# Side-chain swaps in an antibody Fv against XisI

A glutamate stands on a helix of XisI, the DNA element excision controlling factor from Cyanophyceae, with isoleucine, tyrosine and leucine side chains around it. In the starting antibody Fv, the backbone of CDR-H3 hydrogen-bonds to this charged residue while the loop's side chains cover its nonpolar neighbours. All structures and binding effects described here are computed, not measured.

Target sequence: MDKLTEYSAIIRRILAEYVQLCNHRPNQDIETFLIVDEPNGHYIWMNLGWQKGDRITGMTVYIRLQNGKICIEEDWTENGIANDLVGAGINKEDIVLAFHEPKMRQYTDFAAAS

Starting Fv: VH: QVQLVQSGAEVKKPGASVKVSCKASGYTFTDYNMHWVRQAPGQGLEWMGFINPFTGRTKYHQNFKDRVTMTRDTSISTAYMELSRLRSDDTAVYYCARGTFIISPLDLLAYWGQGTTVTVSS VL: DIVMSQSPSSLSASVGDRVTITCKSSQSVFLVVLGIDLLAWYQQKPGKSPKLLIYWAFFRASGVPDRFSGSGSGTDFTLTISSLQPEDFATYYCQQSYNLLTFGQGTKLEIK

This is the structural model for those sequences.
């Protein structure tokens, strides 16, 4: 299996597991789902619902798989989705924390360029 | 039906190594992390680490990282744990246990092997 | 490591009794993004492998009788057996997975 196919499978598996867990919770007012645009390499953990009459819409994680790099565009997880990806076997060198300005990426253990 | 069948009991001398096998069946071997947990006589459970059988990547507990090696052979759906430079306090039952999720902080050990007794005596 | 401390270390009880076992973690095991506590309970009988009973603090694993229940959050957790049966005499372990995996030292439940 080539590297791109392997990385896509890991991203989908991790995000699908989170989505499954969110929907297993007893909270019935927020629906969680995985949006995938496989041809263009977009992976989104999305939430929709209502809280005290307010409309809730938003993404918890947004990942782009671009040029062999995994670009994390949005991440609200405590452990950091990058750490989950590394734990599943993805090389740290292939992960970009894209929600950091490019000049700030050099101060992390992850890739500075996408 | 998920089954994890481990290799038989071992008797070793201090300074030797032991390699325990865990053969999996009833599921896709590469889809789940394989954990190793040991239990010394009369003692509690001690997590040693896991391997992702798809990638071959490992995570070891700090207490074992210098002495443990976890490997697998995907062609025979078998995971291995090797512990080197054995000491008498390594005498324990060693279990393999299959995870439920690829995300390690969420992993649940719902399926266990029968255990392998390793005795280290001088 | 997150230290998991169980109480009591051993306990004697009779069939039909209600039993509680507590587990304290040295730091919170609550995962905010999912709203769950990464705390599990295992049962182990002599000479047997551990069996998962409770996950995420209060969900029963498949096939586990409803007399077993879990409660608590953050750092303080309780396993309750509402009416002991003869097959419930075993050692019980809590386990966190928030950071690595660590087990409590165990609670041995013996027949009185």
């Amino acid at each position: 299996m080539d590297k791109l196919t392997e990385y896509s499978a890991i991203i989908r598996r991790i995000l699908a597991e989170y989505v499954q867990l969110c929907n297993h919770r007893p909270n019935q007012d927020i629906e969680t789902f995985l949006i995938v645009d496989e041809p263009n390499g977009h992976y989104i953990w999305m939430n929709l619902g209502w809280q005290k009459g307010d409309r809730i819409t938003g993404m918890t994680v947004y990942i782009r798989l671009q040029n062999g790099k995994i670009c994390i565009e949005e991440d609200w997880t405590e452990n950091g989705i990058a750490n989950d990806l590394v734990g599943a076997g993805i090389n740290k060198e292939d992960i970009v924390l894209a929600f950091h300005e490019p000049k700030m990426r050099q101060y992390t253990d992850f890739a500075a360029a996408s | 039906q998920v089954q994890l069948v481990q290799s038989g009991a071992e008797v070793k001398k201090p300074g030797a190594s032991v390699k325990v096998s865990c053969k999996a069946s009833g599921y896709t071997f590469t889809d789940y992390n394989m954990h190793w947990v040991r239990q010394a006589p009369g003692q509690g459970l001690e997590w040693m680490g896991f391997i992702n059988p798809f990638t071959g990547r490992t995570k070891y507990h700090q207490n074992f990282k210098d002495r443990v090696t976890m490997t697998r052979d995907t062609s025979i759906s078998t995971a291995y744990m090797e512990l080197s430079r054995l000491r008498s306090d390594d005498t324990a039952v060693y279990y393999c246990a299959r995870g439920t999720f690829i995300i390690s902080p969420l992993d649940l050990l719902a399926y266990w092997g029968q255990g392998t007794t390793v005795t280290v005596s001088s | 490591d997150i230290v998991m401390s169980q109480s009591p270390s051993s306990l004697s009880a009779s069939v039909g009794d209600r039993v509680t076992i507590t587990c304290k973690s040295s730091q919170s095991v609550f995962l905010v993004v999912l709203g769950i506590d990464l705390l599990a309970w295992y049962q182990q009988k002599p000479g047997k492998s551990p069996k998962l009973l409770i996950y995420w603090a209060f969900f029963r694993a498949s096939g586990v009788p409803d007399r077993f229940s879990g409660s608590g959050s953050g750092t303080d957790f309780t396993l309750t057996i509402s009416s002991l049966q003869p097959e419930d005499f075993a050692t019980y372990y809590c386990q966190q997975s928030y950071n690595l995996l660590t087990f409590g030292q165990g609670t041995k439940l013996e027949i009185k």

Binder residues carry the prefix H: for the heavy chain or L: for the light chain, and target residues have no prefix. Numbering runs sequentially along each chain and follows no antibody scheme. Each trial makes one swap in the baseline, the best design up to that point.

## Trial 1. L:Gly35 to Asp

The predicted binding call for L:Gly35 to Asp is essentially no change. This CDR-L1 glycine only grazes Arg25, and the aspartate does the same, forming no salt bridge despite its complementary charge. Nearby, L:Leu34 loses its backbone hydrogen bond to Arg25 and its contact with Trp45, and H:Leu106 leaves Tyr18. The starting design remains the baseline.

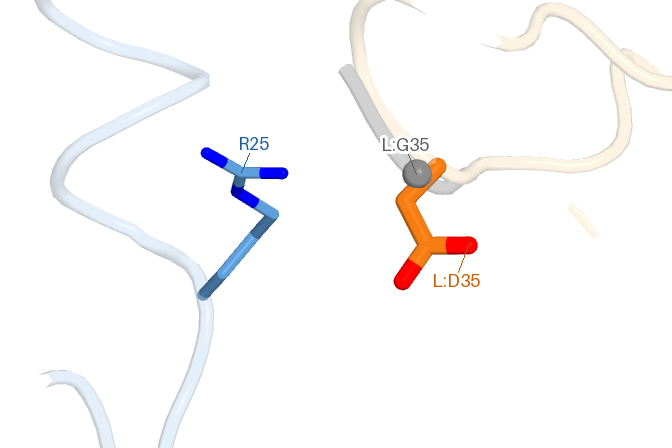
L:Gly35 to Asp beside Arg25, with the old residue in gray, the new one in orange and the target in blue. Here and below, any dashes link polar atoms that lie close in one sampled model; the text follows the consensus of the predictions, so the two can differ.

## Trial 2. H:Phe54 to Ile

The prediction flags H:Phe54 to Ile as a possible affinity loss. In the baseline, this CDR-H2 ring rests against Glu6 on a target helix; with isoleucine, the Fv cannot be placed reliably. Both side chains are hydrophobic, so the ring's reach or flat face probably matters. Phenylalanine stays.

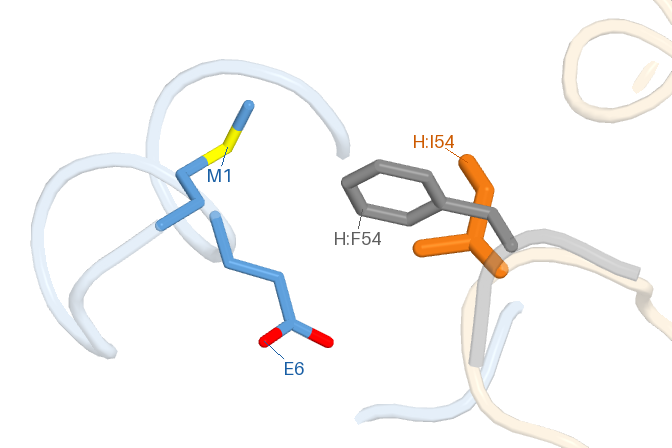
H:Phe54 to Ile near Met1 and Glu6, with the variant laid onto the baseline pose.

## Trial 3. L:Tyr98 to Asn

For L:Tyr98 to Asn, predicted binding is steady. The CDR-L3 tyrosine brushes Glu78, and the smaller asparagine brushes Asn79 instead. Trading one marginal contact for another appears to matter little, and the swap is not kept.

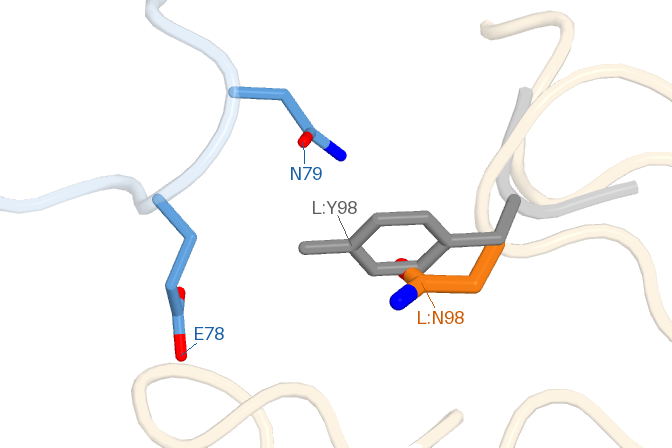
L:Tyr98 to Asn, shown with Glu78 and Asn79.

## Trial 4. H:Phe101 to Glu

The computed call for H:Phe101 to Glu is a large loss of binding. This CDR-H3 phenylalanine lies across Glu17 and Leu21, whereas the variant has no dependable binding geometry. Glutamate probably both removes nonpolar cover from Leu21 and brings a like charge close to Glu17, though the trial cannot separate these effects. The baseline is unchanged.

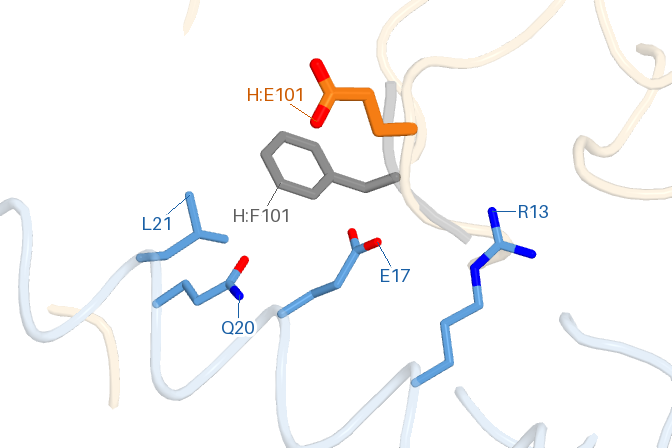
H:Phe101 to Glu, shown with Arg13, Glu17, Gln20 and Leu21.

## Trial 5. L:Val33 to Ile

The prediction flags L:Val33 to Ile as a possible affinity gain. In CDR-L1, valine sits against Trp45, Thr77 and Glu78, and its backbone hydrogen-bonds to Glu78. Isoleucine keeps all of these except the Thr77 contact, while L:Leu34 and H:Leu106 lose the same interactions as in trial 1.

The contacts alone therefore do not explain the gain. Isoleucine retains valine's branching and adds a carbon, so it may fill the space beside Trp45 more snugly. This variant becomes the baseline.

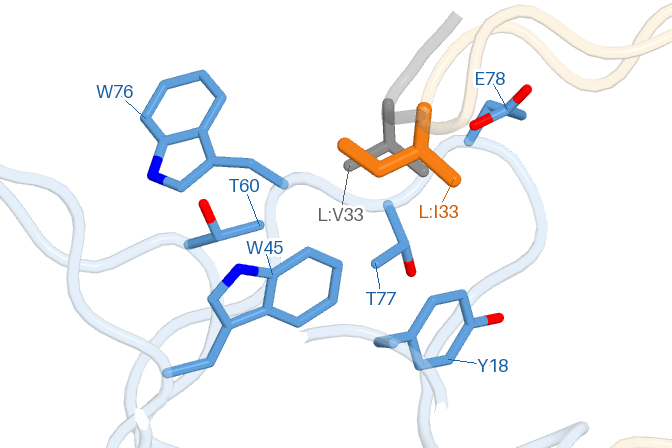
L:Val33 to Ile among Tyr18, Trp45, Thr60, Trp76, Thr77 and Glu78.

## Trial 6. L:Leu34 to Ile

For L:Leu34 to Ile, modelled binding holds about level. This CDR-L1 leucine touches Tyr18 and Leu21. Isoleucine keeps both, adds Cys22 and Trp45, and restores the backbone hydrogen bond to Arg25. Elsewhere, L:Ile33 reaches Trp76 and L:Trp56 reaches His24, but H:Asn52 loses a hydrogen bond to the Ala88 backbone. A busier interface is not necessarily a better one, and leucine stays.

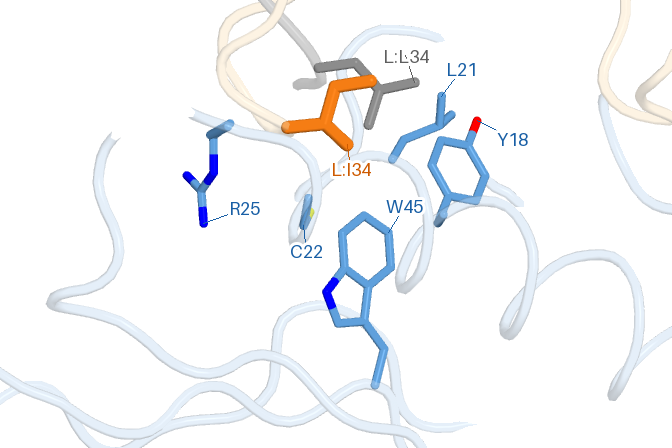
L:Leu34 to Ile among Tyr18, Leu21, Cys22, Arg25 and Trp45.

## Trial 7. H:Ile103 to Arg

The predicted binding call for H:Ile103 to Arg is a loss. This CDR-H3 isoleucine nestles against Ile14 and Tyr18 while its backbone hydrogen-bonds to Glu17. With arginine, the Fv adopts a different pose, in which the new side chain forms a salt bridge with Glu74 and touches Asp75 and Phe99. The original nonpolar patch probably accommodates a long, charged residue poorly, and the swap is dropped.

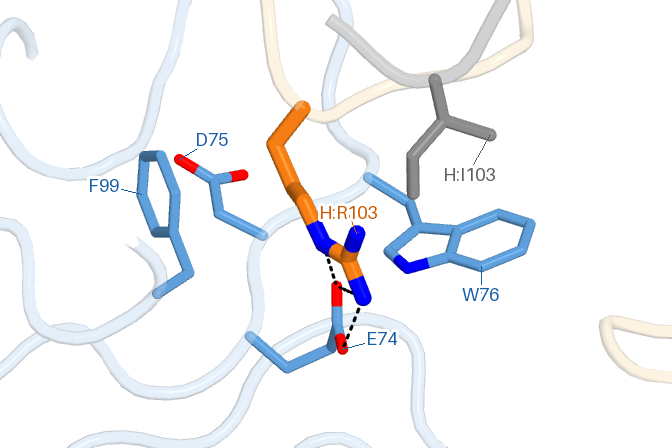
H:Ile103 to Arg near Glu74, Asp75, Trp76 and Phe99, with the baseline binder laid onto the new pose.

## Trial 8. H:Ile102 to Tyr

H:Ile102 to Tyr is flagged for a large predicted loss of affinity. In the current baseline, this CDR-H3 residue fits against Arg13, Ile14 and Ala88, with a backbone hydrogen bond to Glu17. No trustworthy pose emerges for tyrosine, which suggests that its ring is too bulky for the space. Isoleucine stays.

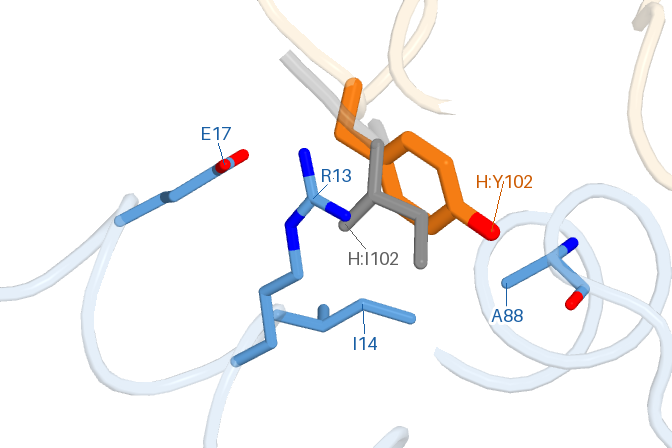
H:Ile102 to Tyr, shown with Arg13, Ile14, Glu17 and Ala88.

## Trial 9. H:Ile102 to Val

For H:Ile102 to Val, expected binding is steady. Valine preserves the contacts with Arg13, Ile14 and Ala88 and the backbone bond to Glu17. Read alongside the tyrosine result, this suggests a site that accepts a slightly smaller branched residue but has little room for a large one. The baseline is retained.

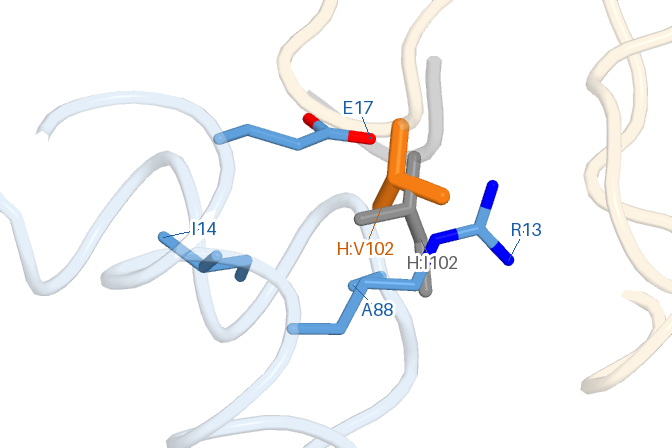
H:Ile102 to Val, shown with Arg13, Ile14, Glu17 and Ala88.

## Trial 10. L:Tyr98 to His

The computed binding call for L:Tyr98 to His is no appreciable change. In this baseline the tyrosine hydrogen-bonds to Asn79, whereas histidine makes no lasting contact with the target. Since asparagine is also tolerated here, the position probably contributes little. The swap is not carried forward.

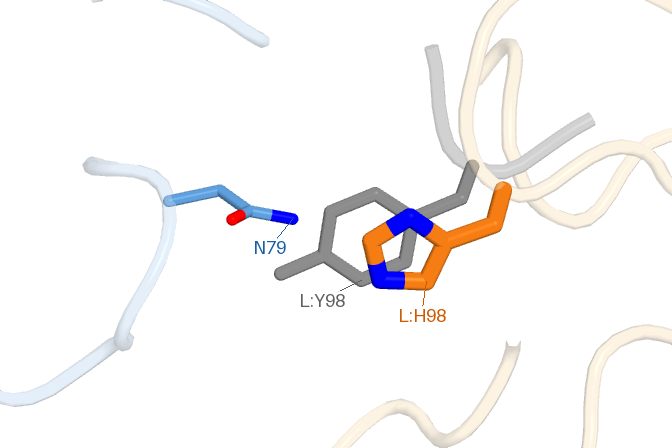
L:Tyr98 to His beside Asn79.

## Trial 11. H:Asn52 to Phe

H:Asn52 to Phe is flagged for a large predicted gain in affinity. The CDR-H2 asparagine hydrogen-bonds to the backbone of Ala88, at the end of a target helix. Phenylalanine gives up that bond and lays its ring against the same alanine. Its neighbours also engage Ala88: H:Thr55 now hydrogen-bonds to its backbone, and H:Arg57 presses against it.

A plausible reading is that the ring buries nonpolar surface while the threonine takes over the polar role. This variant, which also carries L:Ile33, becomes the baseline.

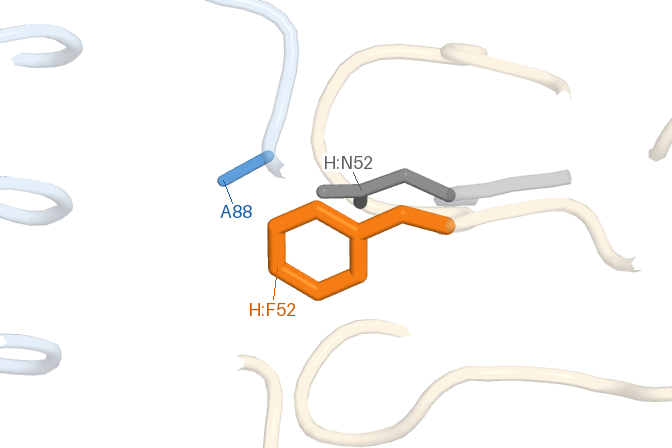
H:Asn52 to Phe beside Ala88.

## Trial 12. L:Leu34 to Ile

For L:Leu34 to Ile, now made with H:Phe52 present, predicted binding is steady. Isoleucine keeps the Leu21 contact and exchanges Tyr18 for Cys22, while L:Trp56 again picks up His24. The two isomers appear interchangeable in both backgrounds, and the baseline keeps leucine.

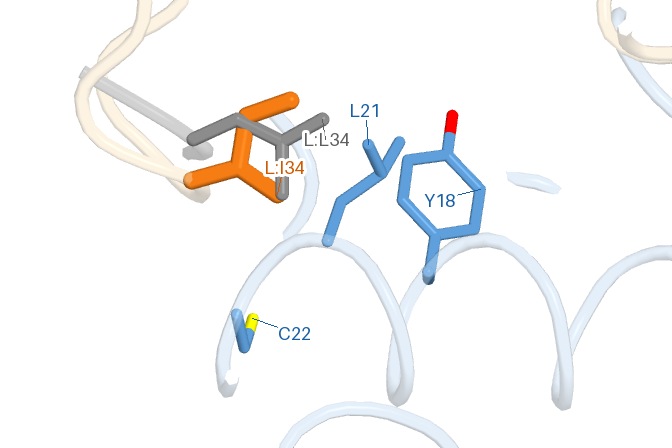
L:Leu34 to Ile, shown with Tyr18, Leu21 and Cys22.

## Trial 13. H:Ile103 to Tyr

The modelled call for H:Ile103 to Tyr is a large loss of binding. Isoleucine holds Ile14 and Tyr18 with its side chain and Glu17 with its backbone, but the tyrosine variant finds no convincing pose. Arginine also fares poorly here, so charge is unlikely to be the whole problem. Both replacements are larger and more polar than isoleucine and may push the loop off the helix. Isoleucine stays.

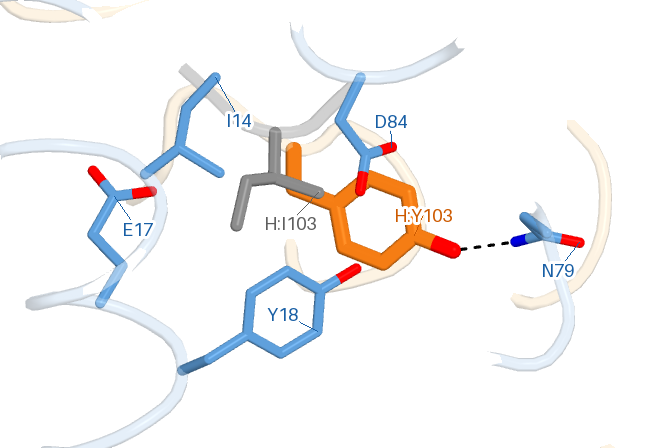
H:Ile103 to Tyr among Ile14, Glu17, Tyr18, Asn79 and Asp84.

## Trial 14. H:Arg57 to Tyr

The prediction flags H:Arg57 to Tyr as a possible affinity gain. This CDR-H2 arginine hydrogen-bonds to the Val86 backbone and touches Ala88 and Gly89. Tyrosine loses the bond but lies along Val86, Gly87, Ala88 and Gly89. Glycine and alanine leave the main chain accessible, so a flat ring probably suits this stretch better than a flexible, charged side chain. The swap is kept.

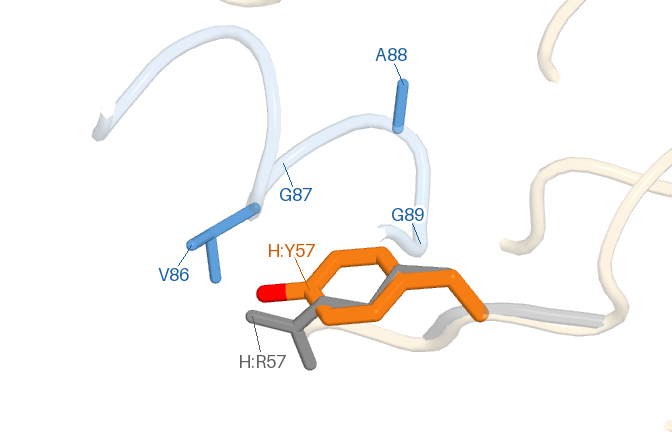
H:Arg57 to Tyr, shown with Val86, Gly87, Ala88 and Gly89.

## The resulting design

The best design overall combines L:Val33 to Ile, H:Asn52 to Phe and H:Arg57 to Tyr. It is predicted to bind far better than the start, and its interface is modelled with confidence.

Final Fv: VH: QVQLVQSGAEVKKPGASVKVSCKASGYTFTDYNMHWVRQAPGQGLEWMGFIFPFTGYTKYHQNFKDRVTMTRDTSISTAYMELSRLRSDDTAVYYCARGTFIISPLDLLAYWGQGTTVTVSS VL: DIVMSQSPSSLSASVGDRVTITCKSSQSVFLVILGIDLLAWYQQKPGKSPKLLIYWAFFRASGVPDRFSGSGSGTDFTLTISSLQPEDFATYYCQQSYNLLTFGQGTKLEIK

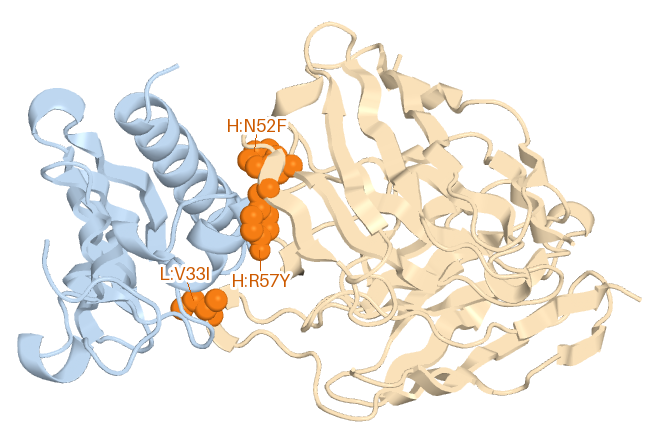
The final complex, with the target in pale blue, the binder in pale orange and the side chains that differ from the start as orange spheres.

## What XisI wants from a binder

At the centre of the site, the predictions favor a CDR-H3 that meets Glu17 with backbone hydrogen bonds and the surrounding helix with nonpolar side chains. H:Phe101 covers Leu21, H:102 takes a compact branched residue, either isoleucine or valine, and H:Ile103 fits against Ile14 and Tyr18.

In CDR-H2 they favor aromatic rings: H:Phe52 on Ala88, H:Phe54 near Glu6, and H:Tyr57 along Val86 to Gly89, with H:Thr55 bonding to the Ala88 backbone. In CDR-L1, whose backbone holds Glu78, they prefer isoleucine to valine at L:33 beside Trp45 and accept leucine or isoleucine at L:34. The swaps tried at L:35 and L:98 make little difference.

The predictions argue against glutamate at H:101, tyrosine at H:102 or H:103, arginine at H:103, and replacing the ring at H:54 with isoleucine. Added aromatic bulk appears to suit the small residues around Ala88, while the positions facing Ile14 are best kept compact and aliphatic.